Client: The target is a methyltransferase domain-containing protein from Sutterellaceae: MTTAKNGSLPSVSSWVTRFLPAIPRDGGRVLDAACGLGRHSVLAALYGYPVLAVDRDDDFALRASGFPEIEFRKTDLETGSWPLGDELFSGIIVVNYLNRPLFPELVRHLAPGGVLIYQTFTKAHAEANGKPANPDHWLKSGELLTLVSPLTVTAFEEGRAANSFVERIVAVREKDDGEAERFPLAAFP

The starting minibinder is: MKELKITLPNGEPVEAFITSDDDDDDYVEVTIKRKGFTFTLTMEKGDMESYFKDNPLIDVTLE

The predicted pose of the binder on its target:
């Protein structure tokens, strides 16, 4: 995970702002995976979602205490096994973090009807900025479409967002009773 | 600097401020004060407007 320093914190993702309301209000929590300083956890909490915010760095831990909706947990997502038990999440948010082996676990731990919101850097970003240098940390074109399988993709974009080159996606787990095919596109502006 | 009064879905009032609105092109800083803590978000102006002012899930009053 990489965070900006010296008075230039990462801005809130427009993708998360746009699609956060699509996460069902069914009593389940929203997972903010690799949450950094917690900008998206705070957005979700202010909407009244209960949040589990995880990061290997505990920089957000103190400020998370100001938000009763948020549980912060210092957690390493790259140990080779899913560290969050059997909880199913109504929403999962991942921004500016890429760990390809994690995707099957994100899919498995999304509750029926749940919404995955994912955005991170592409190869174009690495070429334009010289970072991330490690190919494991940037997406190939179209790759999020494959990585979120078998979730249903409701929105996908690739290109420049402000000063970054990203892919960003919204994908939904179908409900077990067949109702997922009827999720309204109006909730996905 | 503008003040926002936010009412959360649970009815709780929360104070917030737009703290860097000097006609910078695309971004603002929104500072949220809650339970003795301060949290600052950097947001595109359009995102701030849709999230705080137009969103039916929270109530916002400008002062």
């Amino acid at each position: 995970m990489t965070t900006a320093k010296n008075g230039s914190l990462p801005s809130v993702s427009s993708w998360v702002t746009r699609f956060l309301p699509a996460i069902p209000r069914d009593g389940g929590r929203v997972l903010d995976a690799a949450c950094g300083l917690g900008r998206h956890s705070v957005l979700a909490a202010l909407y009244g979602y209960p949040v589990l915010a995880v990061d290997r760095d505990d920089d957000f831990a103190l400020r998370a205490s100001g938000f009763p909706e948020i549980e912060f947990r210092k957690t390493d997502l790259e140990t080779g096994s899913w560290p969050l038990g059997d909880e199913l999440f109504s929403g999962i948010i991942v921004v500016n973090y890429l760990n390809r082996p994690l995707f099957p676990e994100l899919v498995r731990h999304l509750a029926p009807g749940g919404v995955l919101i994912y955005q991170t850097f592409t190869k174009a970003h690495a070429e334009a900025n010289g970072k991330p240098a490690n190919p494991d940390h940037w997406l190939k074109s179209g790759e999020l479409l494959t990585l979120v399988s078998p979730l249903t993709v409701t929105a996908f974009e690739e290109g420049r967002a402000a000063n970054s080159f990203v892919e960003r996606i919204v994908a939904v787990r179908e409900k077990d009773d067949g109702e997922a095919e009827r999720f309204p596109l109006a909730a996905f502006p | 600097m503008k003040e926002l009064k936010i009412t959360l879905p649970n009815g709780e009032p929360v104070e917030a401020f737009i703290t860097s609105d000097d006609d910078d092109d695309d971004y603002v800083e929104v500072t949220i004060k809650r339970k003795g803590f301060t949290f600052t978000l950097t947001m595109e102006k359009g995102d701030m407007e849709s999230y705080f002012k137009d969103n039916p899930l929270i109530d916002v009053t400008l002062e």

Consultant: Every structure and binding outcome discussed here is a computed prediction, not a measurement.

Client: The first round puts glutamate in place of Leu8, which sits on the binder's first strand against target Leu46. True or false: the variant is predicted to outperform the starting design.

Consultant: False, it is predicted to underperform badly. The Leu46 contact goes, and the glutamate lies near target Glu69. Trading hydrophobic packing for charge repulsion probably explains it. The starting design remains the incumbent.

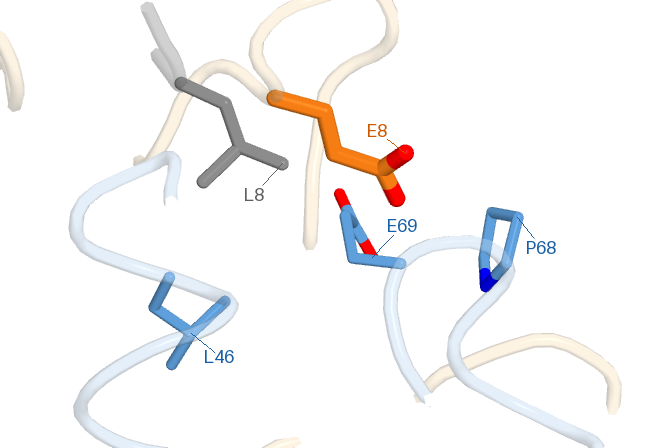
Glutamate (orange) in place of binder Leu8 (gray), with target Leu46, Pro68 and Glu69 in blue. In every panel, a dashed line is a polar contact in that particular model; the description keeps to bonds found in a majority of the models.

Client: Tyr51, on the binder's helix, touches target Thr17, Leu43, Leu46 and Tyr47 and hydrogen-bonds to Leu43's backbone. Does glutamate in its place improve predicted recognition?

Consultant: No, predicted recognition worsens. Glutamate keeps Thr17 and hydrogen-bonds to Tyr47 but leaves both leucines. This largely nonpolar patch seems better served by a broad ring.

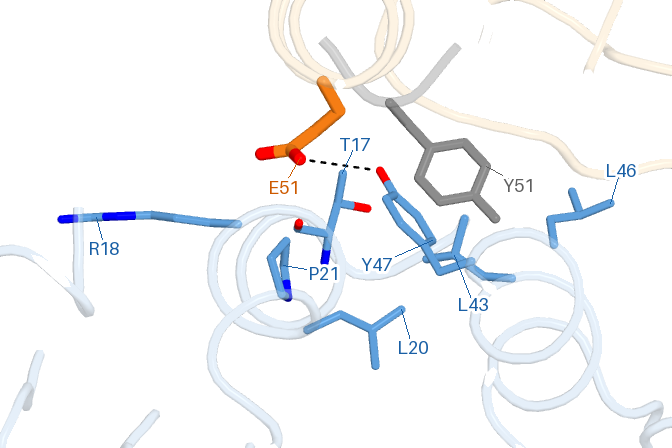
Glutamate in place of binder Tyr51, with target Thr17, Leu43, Leu46 and Tyr47.

Client: Arg34, on the binder's third strand, rests against target Phe67 and forms a salt bridge with Glu69. With tyrosine in its place, would modelled binding get stronger?

Consultant: No, it is predicted to weaken sharply. The variant cannot be placed reliably on the target, so its contacts are unknown. Losing the charge pair is a plausible cause.

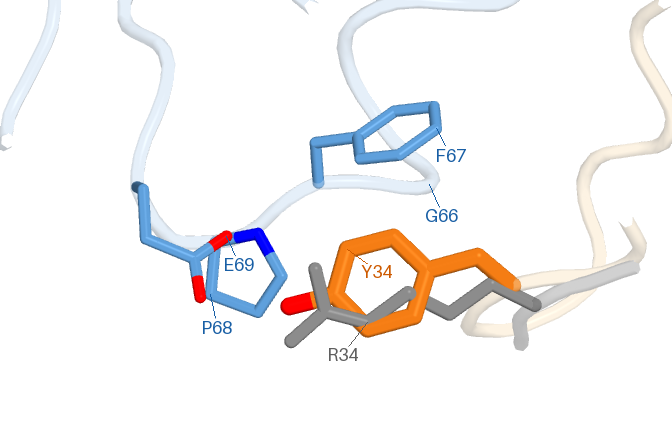
Tyrosine in place of binder Arg34, overlaid on the earlier design's pose, with target Phe67 and Glu69.

Client: Binder Pro9 sits in a loop against target Tyr47. Is predicted binding impaired by glutamate in its place?

Consultant: No, it is preserved in the prediction. A salt bridge to target Arg25 replaces the ring contact, perhaps an even trade. The incumbent keeps its proline.

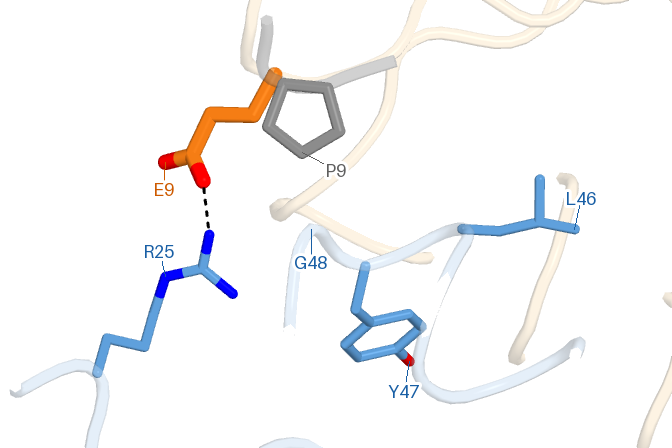
Glutamate in place of binder Pro9, with target Arg25 and Tyr47.

Client: Binder Ile58, in another loop, also touches target Tyr47. Label leucine in place of Ile58 as a predicted gain, loss or neutral.

Consultant: A predicted gain, and this becomes the incumbent. Leucine touches the same tyrosine, so the contacts alone do not explain the improvement.

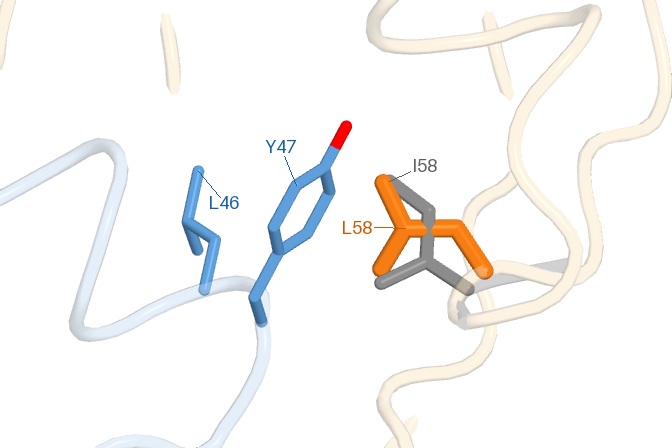
Leucine in place of binder Ile58, with target Leu46 and Tyr47.

Client: Next door, binder Leu57 lies against target Arg25 and Tyr47. What is the expected affinity change with phenylalanine in its place?

Consultant: An increase is expected, and the swap is kept. Phenylalanine holds both contacts and also reaches target Pro21. The wider packing apparently outweighs a lost hydrogen bond between binder Asn55 and target Tyr47.

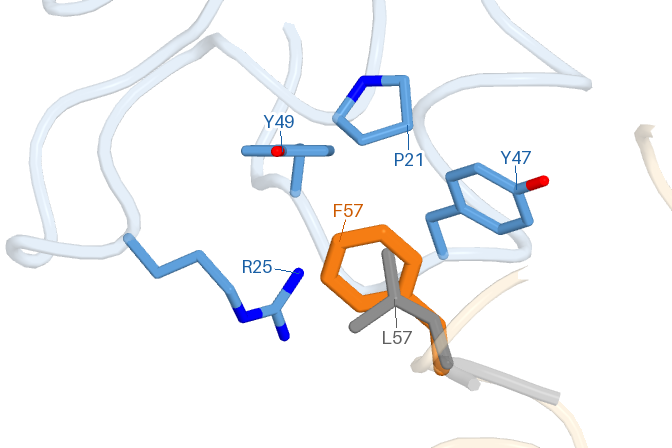
Phenylalanine in place of binder Leu57, with target Pro21, Arg25 and Tyr47.

Client: True or false: histidine in place of that Phe57, which spans target Pro21, Arg25 and Tyr47, is predicted to outperform the incumbent.

Consultant: False, it is predicted to underperform. Histidine misses Pro21, as leucine does, and binder Tyr51 loses a backbone hydrogen bond to target Tyr47. Aromatic character alone seems insufficient, with the larger, less polar ring fitting better.

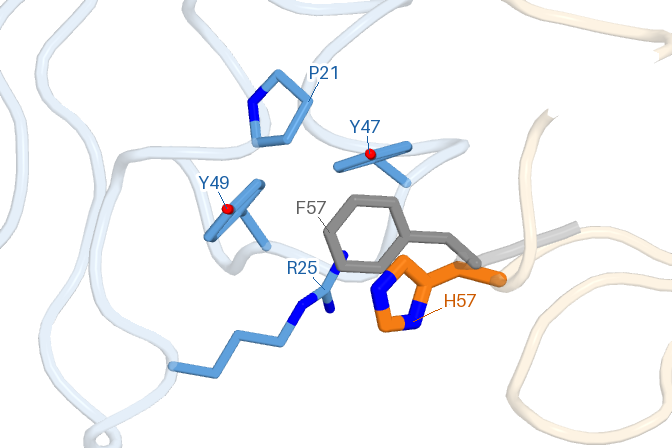
Histidine in place of binder Phe57, with target Pro21, Arg25 and Tyr47.

Client: Phe37, on the binder's fourth strand, touches target Ser65 and Gly66. Does valine in its place improve predicted recognition?

Consultant: Yes, predicted recognition improves, and valine joins the incumbent. It touches target Arg63 and Gly66. Binder Ile32 shifts from target Leu46 to Phe67, while binder Tyr51 picks up Leu46. A compact residue well suited to strands may let its neighbours settle better.

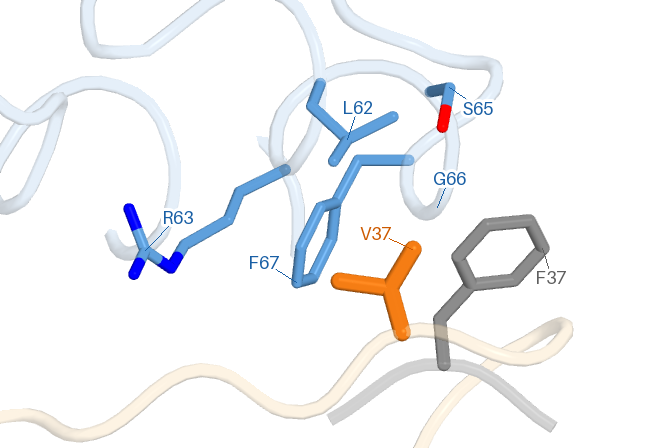
Valine in place of binder Phe37, with target Arg63, Ser65, Gly66 and Phe67.

Client: Binder Asn55 leans on target Tyr47 from a loop. If the binder carried valine in its place, would modelled binding get stronger?

Consultant: No, it is predicted to weaken instead. Valine still touches Tyr47, while a salt bridge from binder Asp21 to target Lys5 disappears. The local contacts offer no explanation, though the loop may need a backbone shape that asparagine adopts more easily.

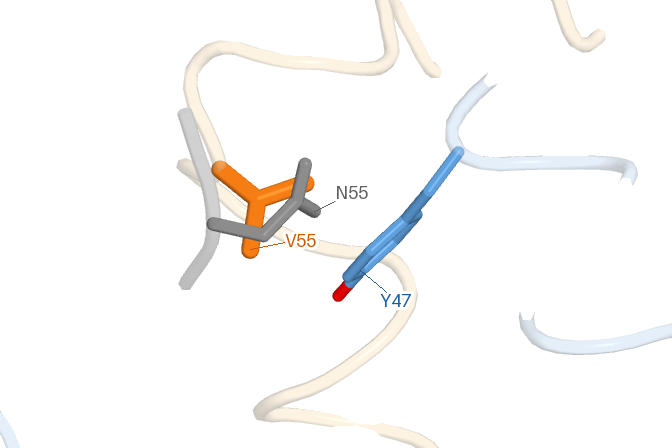
Valine in place of binder Asn55, with target Tyr47.

Client: Phe39, on the binder's fourth strand, nestles among target Leu37, Gly38, Arg39, Val42, Phe60, Arg63 and Phe67. Is predicted binding impaired by isoleucine in its place?

Consultant: No, it is predicted to hold, although isoleucine reaches only Val42, Arg63 and Phe67. Binder Thr38 gains a backbone hydrogen bond to target Arg63, which may offset the reduced packing. The incumbent keeps phenylalanine.

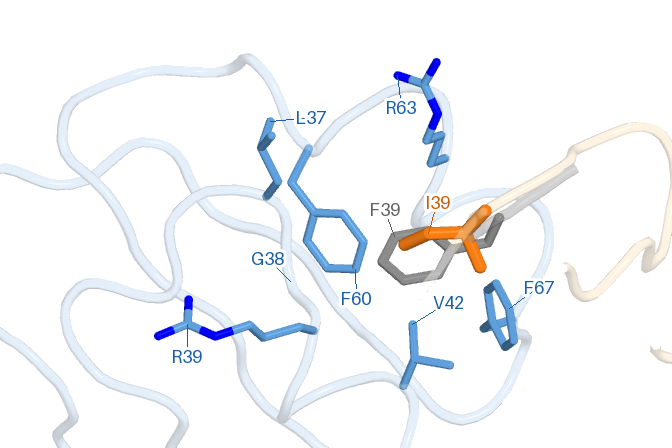
Isoleucine in place of binder Phe39, with target Val42, Phe60, Arg63 and Phe67.

Client: Asp47, on the binder's helix, touches target Ser14 and Thr17 and hydrogen-bonds to Ser14. Label serine in place of Asp47 as a predicted gain, loss or neutral.

Consultant: Neutral in the prediction, and not adopted. Serine keeps only the Thr17 contact, suggesting that the hydrogen bond to Ser14 contributes little.

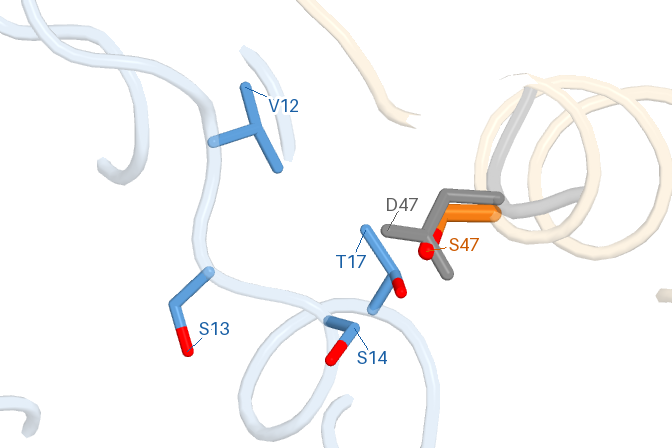
Serine in place of binder Asp47, with target Ser14 and Thr17.

Client: Binder Asp23, in a loop, only grazes target Lys5. What is the expected affinity change with alanine in its place?

Consultant: None to speak of is expected, so the incumbent stands. Alanine makes no lasting target contact. The bridge from binder Asp21 to target Lys5 goes too, and so looks dispensable.

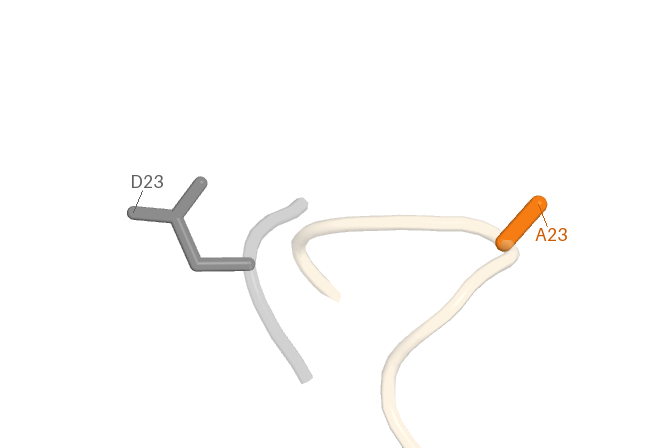
Alanine in place of binder Asp23, with the old binder overlaid on the new pose and no target residue near enough to draw.

Client: Binder Lys35 lies in a loop against target Gly66 and Pro68. True or false: isoleucine in its place is predicted to outperform the incumbent.

Consultant: False, the two are predicted to tie, and lysine stays. Isoleucine touches the same pair, so this contact probably depends little on charge.

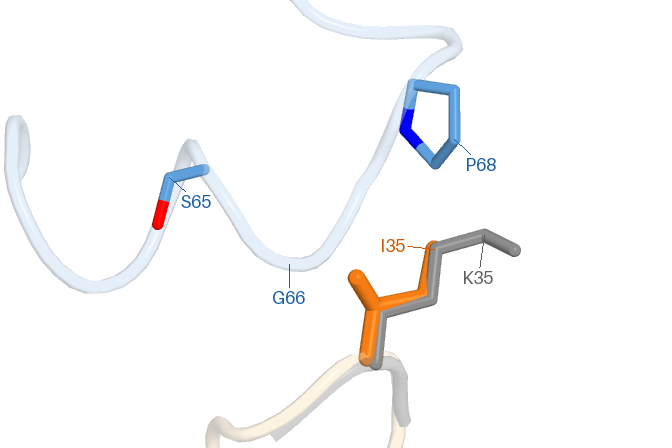
Isoleucine in place of binder Lys35, with target Gly66 and Pro68.

Client: This round returns to binder Asp47, with its hydrogen bond to target Ser14 and contact with Thr17. Does asparagine in its place improve predicted recognition?

Consultant: No, predicted recognition is unaffected, and aspartate stays. Asparagine touches both residues but hydrogen-bonds to Thr17 instead. As with serine, the exact polar pairing seems unimportant.

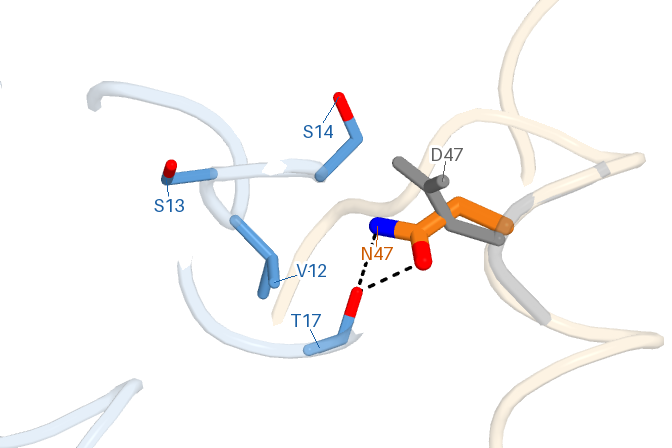
Asparagine in place of binder Asp47, with target Ser14 and Thr17.

Client: If the binder carried asparagine in place of Asp23, the loop residue that brushes target Lys5, would modelled binding get stronger?

Consultant: No, it is predicted to stay about the same, and the swap is set aside. Like alanine, asparagine finds no consistent partner, suggesting that this position is peripheral.

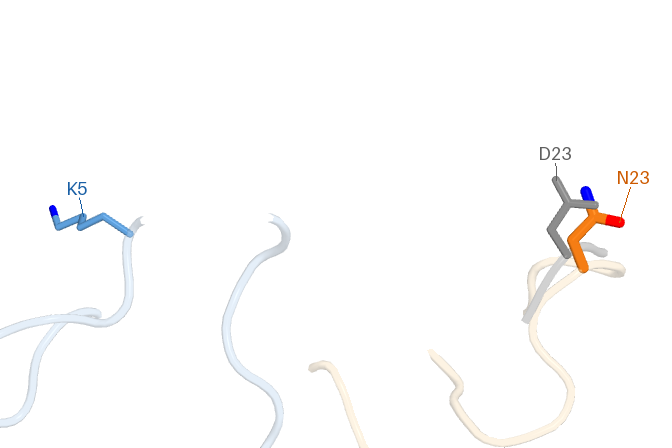
Asparagine in place of binder Asp23, with target Lys5.

Client: Is predicted binding impaired by leucine in place of binder Phe39, the ring in the pocket around target Val42, Phe60, Arg63 and Phe67?

Consultant: Yes, it is predicted to suffer. Leucine retains only Val42 and Arg63. Unlike isoleucine, it misses Phe67 and brings no new hydrogen bond from binder Thr38, which may explain why the two isomers fare differently.

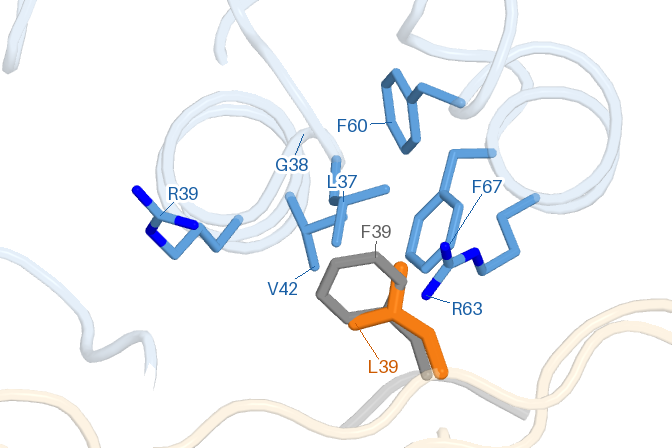
Leucine in place of binder Phe39, with target Val42, Phe60, Arg63 and Phe67.

Client: Which design comes out best overall?

Consultant: The one with leucine in place of Ile58, phenylalanine in place of Leu57 and valine in place of Phe37. It is predicted to bind far better than the start, with a confidently modelled interface.

Its sequence is: MKELKITLPNGEPVEAFITSDDDDDDYVEVTIKRKGVTFTLTMEKGDMESYFKDNPFLDVTLE

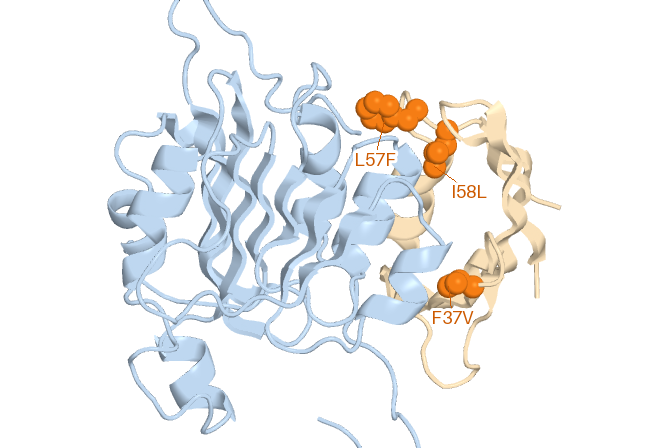
The whole final complex, with the target pale blue, the binder pale orange and side chains that differ from the start as orange spheres.

Client: What does this target want from a binder?

Consultant: The predictions favor well-fitted nonpolar packing in two areas. Around target Leu46 and Tyr47, they favor binder Leu8, Tyr51 and Leu58, with Phe57 extending to target Pro21. Asparagine does better than valine at binder position 55.

Around target Arg63 and Phe67, they favor phenylalanine or isoleucine at binder position 39, compact valine at 37, and arginine at 34 to pair with target Glu69. Binder Thr42 also makes a backbone hydrogen bond with target Val12, though no swap tests it.

Binder positions 9, 23, 35 and 47 tolerate the swaps tried, without benefit. The predictions argue most strongly against glutamate at 8 and tyrosine at 34, and also against glutamate at 51, histidine at 57 and leucine at 39.